A tryptophan flanked by a glutamine and a tyrosine marked the binding site on the target, a DUF1579 domain-containing protein from Pseudomonadota. The site consisted of aromatic-rich strands bordered by an acidic loop, and a 63-residue minibinder lay across it with two helices.

Target sequence: MFTSDDFNDLKFLEGRWEGTGPDGVKFYERYAFEGRNLMRSTRFKDSSFSDAVDGSSVEFADGRVVSKWNEFSWEASELAKDRACFSPVNAPSAFCWELVSESELQVIQRWTGEDGSPQEYVVPLRRL

Starting binder sequence: MGYHKIQQRVFIAHAMRERQKFKDALRPGDLSRAEKRETRRTIRFVKRHIVIYAAHFPDIEVD

Here is the predicted structure of the unmutated complex.
Amino acid sequence: MFTSDDFNDLKFLEGRWEGTGPDGVKFYERYAFEGRNLMRSTRFKDSSFSDAVDGSSVEFADGRVVSKWNEFSWEASELAKDRACFSPVNAPSAFCWELVSESELQVIQRWTGEDGSPQEYVVPLRRL
Amino acid sequence: MGYHKIQQRVFIAHAMRERQKFKDALRPGDLSRAEKRETRRTIRFVKRHIVIYAAHFPDIEVD
Repeated sequence: MFTSDDFNDLKFLEGRWEGTGPDGVKFYERYAFEGRNLMRSTRFKDSSFSDAVDGSSVEFADGRVVSKWNEFSWEASELAKDRACFSPVNAPSAFCWELVSESELQVIQRWTGEDGSPQEYVVPLRRL
Repeated sequence: MGYHKIQQRVFIAHAMRERQKFKDALRPGDLSRAEKRETRRTIRFVKRHIVIYAAHFPDIEVD
């Protein structure tokens, strides 16, 4: 069970970020709290942060923290001032946000292959 | 969503490589009858996951 203070630890994510995907392609995301119990993730068309094109949410309710994007969902397993980890509820893989420095963030994806091998992929983001 | 879509594409790419690895294991004829049945079951199972998660990516083709 998480507290409201635990949910507030996600404040390290607030702001505008430039992420780098496979093949070096950039993407642009903003994380913003909307009240005490909701953080919104918004993806923008380009670095102007003018045209929102997608979004997801992280919500605190009843001692639980749930991330949702489209039909997929995750529940938080760890919340700290520099790291937040989510286990899949209806999704193929887990993920964590991890703050490397004030301006450097990683989104770390993890899953287990059918051969039992641990798999990991890191998406780096930098604060704008 | 940027990282969510990236994560789905990364998972799908890995799953497609895994499926091919299992398909390749069927070719040499070294597997027992039971092992072949299990391998074919795994190949079908992985395909179902790929199809479900690829629904958001029309440029990905699944054989």

All structures and effects on binding came from a computational model's assessment of the interface, not from measurement.

## Candidate 1

F11A with K21L was predicted to be strongly deleterious, and the parent sequence was kept. Binder F11 had rested on target P92 and W111, whereas K21 had no stable partner. The mutant could not be placed reliably, and losing the aromatic ring seemed the likelier cause.

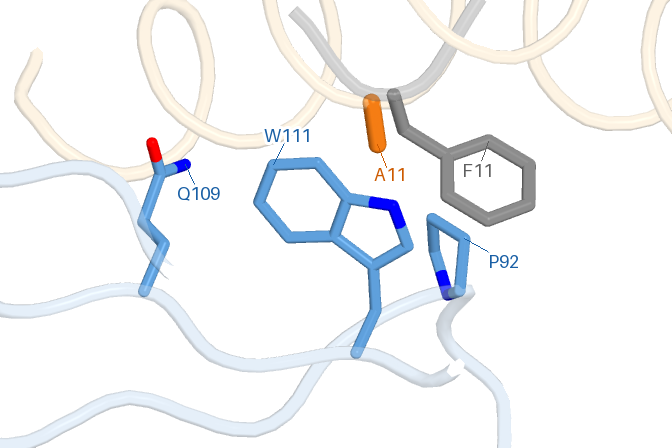
F11A near target P92, Q109 and W111, with the old side chain gray, the new one orange and target residues blue. These views use one predicted model apiece and draw its polar contacts as dashes; only those that persist from model to model count as bonds in the text.

## Candidate 2

Y3E with H4Q ranked far worse and was dropped. Binder Y3 had lain among target F27, E29, Y31, F95, W97 and V107, and H4 against W69 and W74. No convincing complex emerged, perhaps because glutamate brought charge into a largely hydrophobic patch beside another acid.

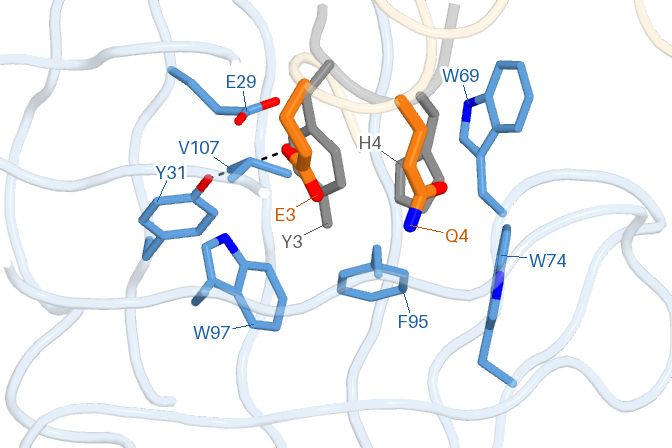
Y3E and H4Q among target E29, Y31, W69, W74 and W97.

## Candidate 3

With H4Q and F45S, the modelled interface improved, and both mutations entered the parent sequence. Binder Q4 still touched both tryptophans and added hydrogen bonds to target R43 and S56, plausibly a benefit of its flexible amide. S45 gave up the phenylalanine's contact with target E114. This result pointed to Y3E as the problem in candidate 2.

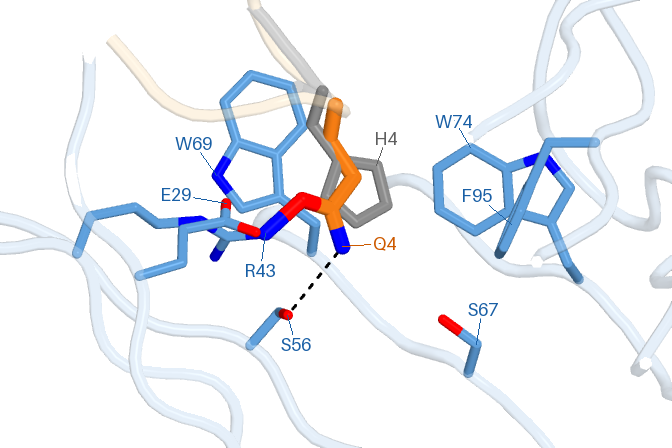
H4Q with target R43, S56, W69 and W74.

## Candidate 4

The predicted effect of Y3E with V10E was strongly negative, so neither was kept. Binder V10 had sat against target W111 and Y121, so both mutations put acids at largely nonpolar contacts. The cost of burying charge may explain why no dependable binding mode was found.

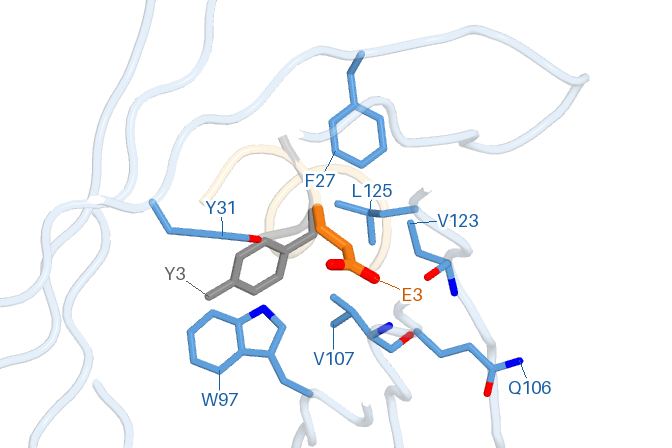
Y3E laid onto the earlier design's pose, near target F27, Y31, W97 and V107.

## Candidate 5

Y3L with V46A was predicted to be beneficial and became the parent sequence. Binder L3 retained target W97 and V107 and reached V123, suggesting that a ring was unnecessary. On the second helix, S45, H49 and the backbone of A46 gained hydrogen bonds to target E114, possibly because alanine left more room.

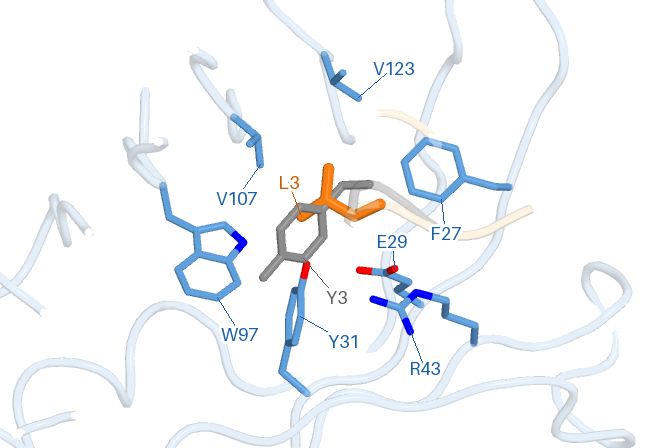
Y3L beside target E29, W97, V107 and V123.

## Candidate 6

The modelled interface deteriorated sharply with G2Y and E18R, and both were discarded. Binder G2 had only grazed the target, while E18 had hydrogen-bonded to the backbone of target E114 and D115. The mutant's placement was uncertain; added bulk or lost loop bonds could each have been responsible.

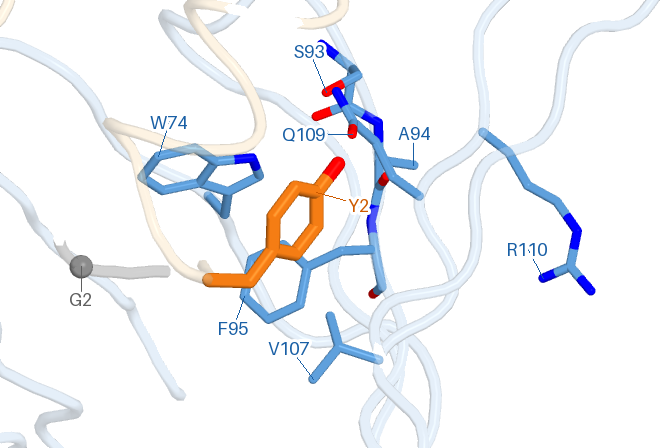
G2Y laid onto the earlier design's pose, with target W74, F95, V107 and Q109.

## Candidate 7

V10A with T42L was predicted to be very harmful and was rejected. Binder A10 touched target P22 and Y121 but lost valine's contacts with Q109 and W111. L42 met target E114 just as threonine had, so the shortened side chain at position 10 was the stronger suspect.

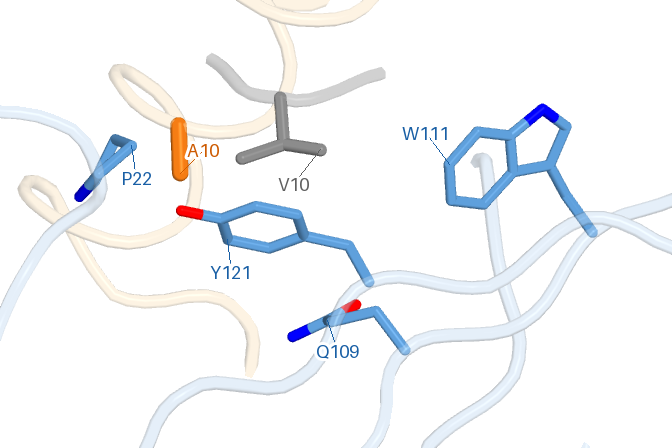
V10A with target P22, Q109, W111 and Y121.

## Candidate 8

L3S with Q8I ranked better and was carried forward. Binder I8 added target W74 to the contacts with W69, F72 and P92, a setting that should suit a branched hydrocarbon. S3 retained only target V107, so better packing at position 8 may have outweighed that loss, though neither mutation was tested alone.

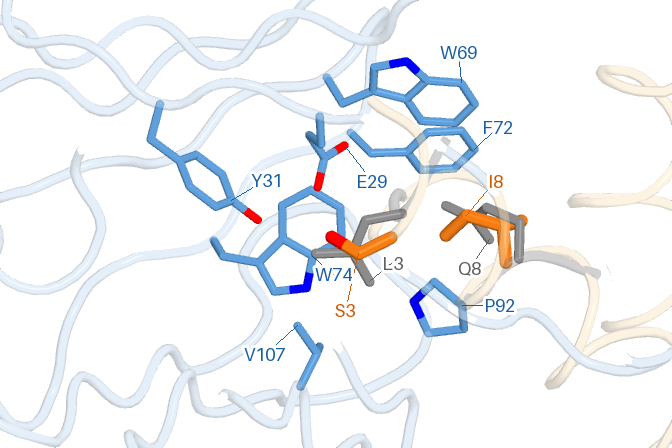
L3S and Q8I with target W69, F72, W74, P92 and V107.

## Candidate 9

F11D with H56F had a strongly negative predicted effect, leaving the parent sequence unchanged. Binder D11 hydrogen-bonded to target S93 and Q109 but left W111, while F56 lost histidine's hydrogen bond to target E71. As in candidate 1, removing the ring at position 11 accompanied a steep decline.

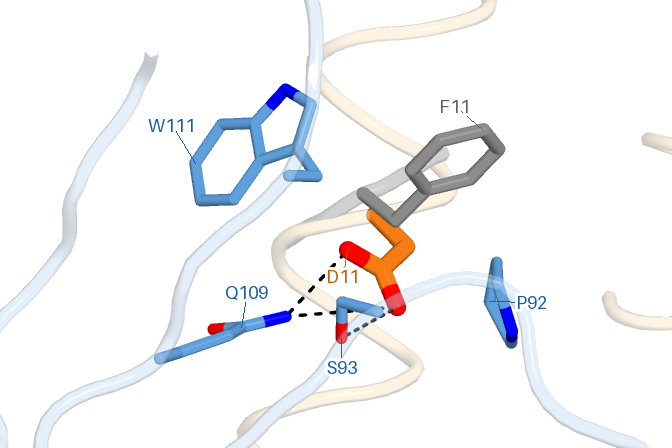
F11D beside target P92, S93, Q109 and W111.

## Candidate 10

M1N with A46H ranked far worse and was set aside. Binder N1 gained a backbone hydrogen bond to target S56, and H46 bonded to E114. However, binder E18 lost its contact with target G113 and its bond to the E114 backbone. The bulkier histidine may have disturbed the fit against this loop.

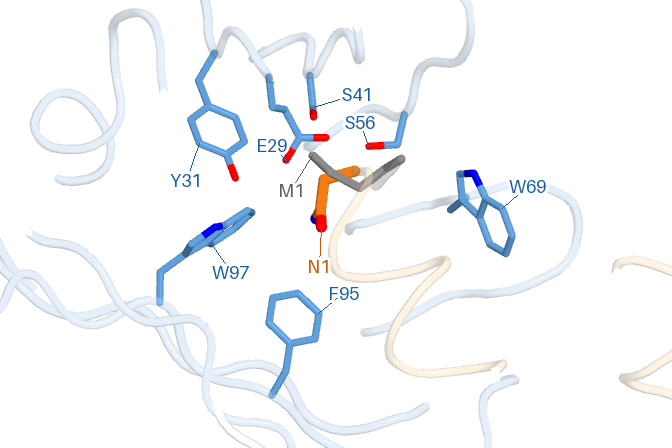
M1N near target E29, S41, S56 and W69.

## Candidate 11

M1Y with Q7S was predicted to be highly deleterious and was not retained. Binder M1 had lacked a stable partner, whereas Y1 engaged target E29, S41, D54, S56 and W69, among others. S7 lost glutamine's packing against target F95. That loss may have mattered, but the contacts did not readily explain so large a decline.

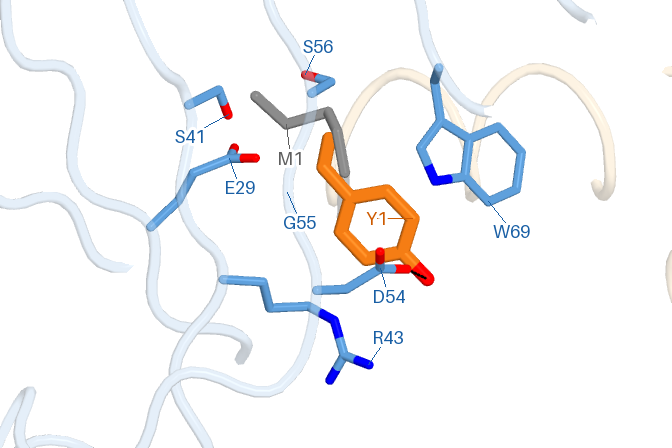
M1Y among target E29, S41, R43, D54, S56 and W69.

## Candidate 12

With Q7F and F22H, the modelled interface deteriorated, and the parent sequence stood. Binder F7 kept target F95 and Q109 and added V107 and V123, but V10 lost Q109, and H22 no longer reached target D115. Any benefit from the larger hydrophobic side chain was apparently insufficient.

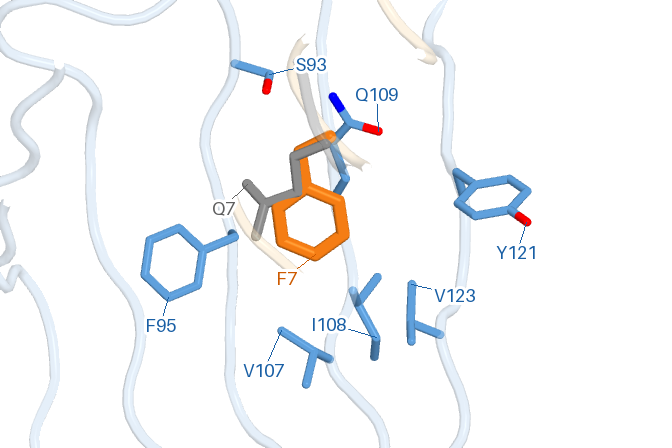
Q7F with target F95, V107, Q109 and V123.

## Candidate 13

M1G with E18H was predicted to be harmful and went no further. Binder G1 made a backbone hydrogen bond to target S56, but H18 merely brushed D115. Glutamate's bonds to the loop backbone were gone, suggesting that they were worth more than relief from the nearby negative charge.

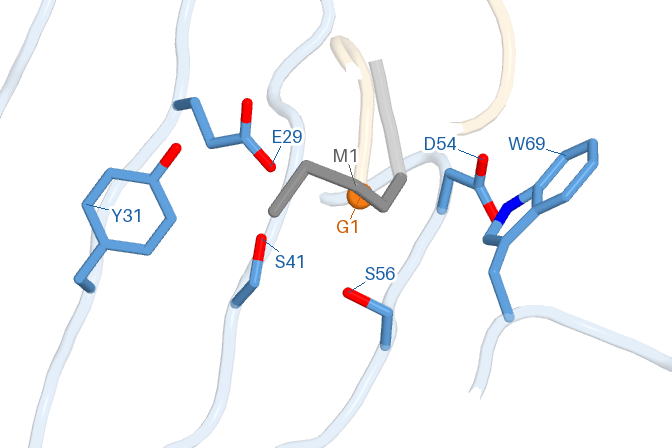
M1G near target E29, D54, S56 and W69.

## Candidate 14

The predicted effect of K5E with T42L was positive, and both joined the parent sequence. Binder E5 stayed on target W69, trading a like-charge neighbour, R43, for another, D54. L42 still touched target E114, and binder S3 gained hydrogen bonds to E29. The source of the gain was unclear, but it further implicated V10A in candidate 7.

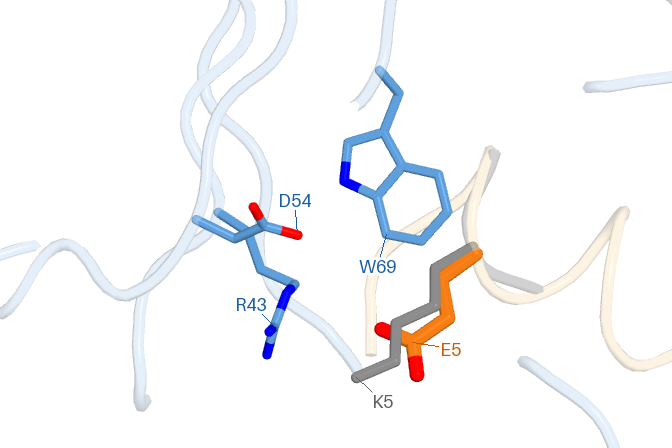
K5E with target R43, D54 and W69.

## Candidate 15

Q7K with H56N was predicted to be neutral and was not adopted. Binder K7 kept target F95 and Q109 and added W74, while N56 preserved the hydrogen bond to E71. A long side chain at 7 and a polar one at 56 seemed able to fill the earlier roles.

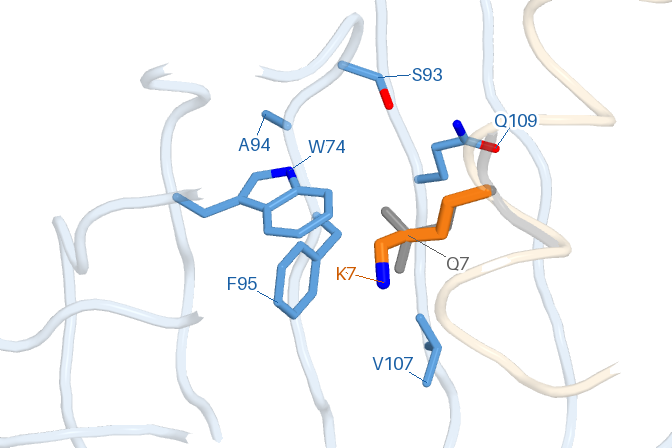
Q7K beside target W74, F95 and Q109.

## Candidate 16

E5L with E18R ranked worse and was dropped. Binder L5 remained against target W69. R18 formed a salt bridge with target D115 but lost the packing on G113 and E114 and the bond to the loop backbone. Complementary charge was apparently no substitute for that fit, although binder S3 also lost its bonds to target E29.

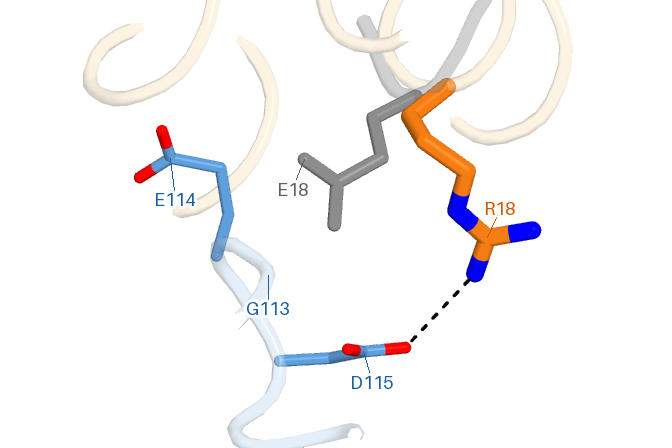
E18R at target G113, E114 and D115.

## The resulting design

Candidate 14 was the best overall. Carrying Y3S, H4Q, K5E, Q8I, T42L, F45S and V46A, it ranked far better than the start and had a confidently predicted interface.

Final binder sequence: MGSQEIQIRVFIAHAMRERQKFKDALRPGDLSRAEKRETRRLIRSAKRHIVIYAAHFPDIEVD

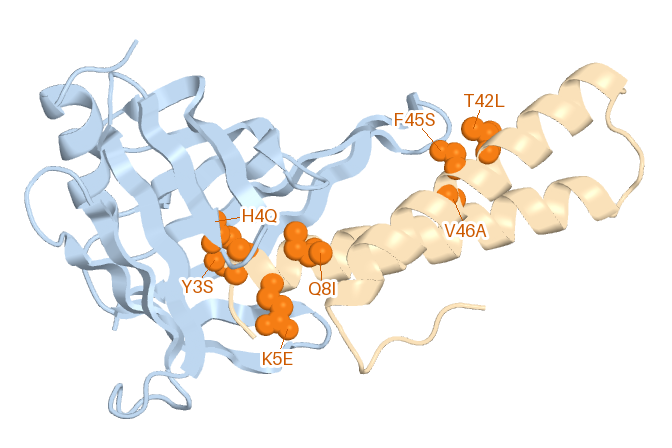
The final complex, with the target pale blue, the binder pale orange and side chains differing from the start as orange spheres.

Because mutations came in pairs, preferences at single positions remained inferences. The predictions favored a hydrophobic face on the binder's first helix, with I8 against target F72, W74 and P92, and V10 and F11 around W111. Beside it, they favored a hydrogen-bonding glutamine at 4, a long polar side chain at 7 and an uncharged residue at 3.

At the target's acidic loop, they favored binder E18 bonded to the backbone, with small residues at 45 and 46 beside target E114. A hydrogen-bond donor at 56 suited target E71. They disfavored acids at binder positions 3, 10 and 11, alanine at 10 or 11, histidine at 46, and arginine or histidine at 18, and no candidate that added contacts through position 1 ranked better.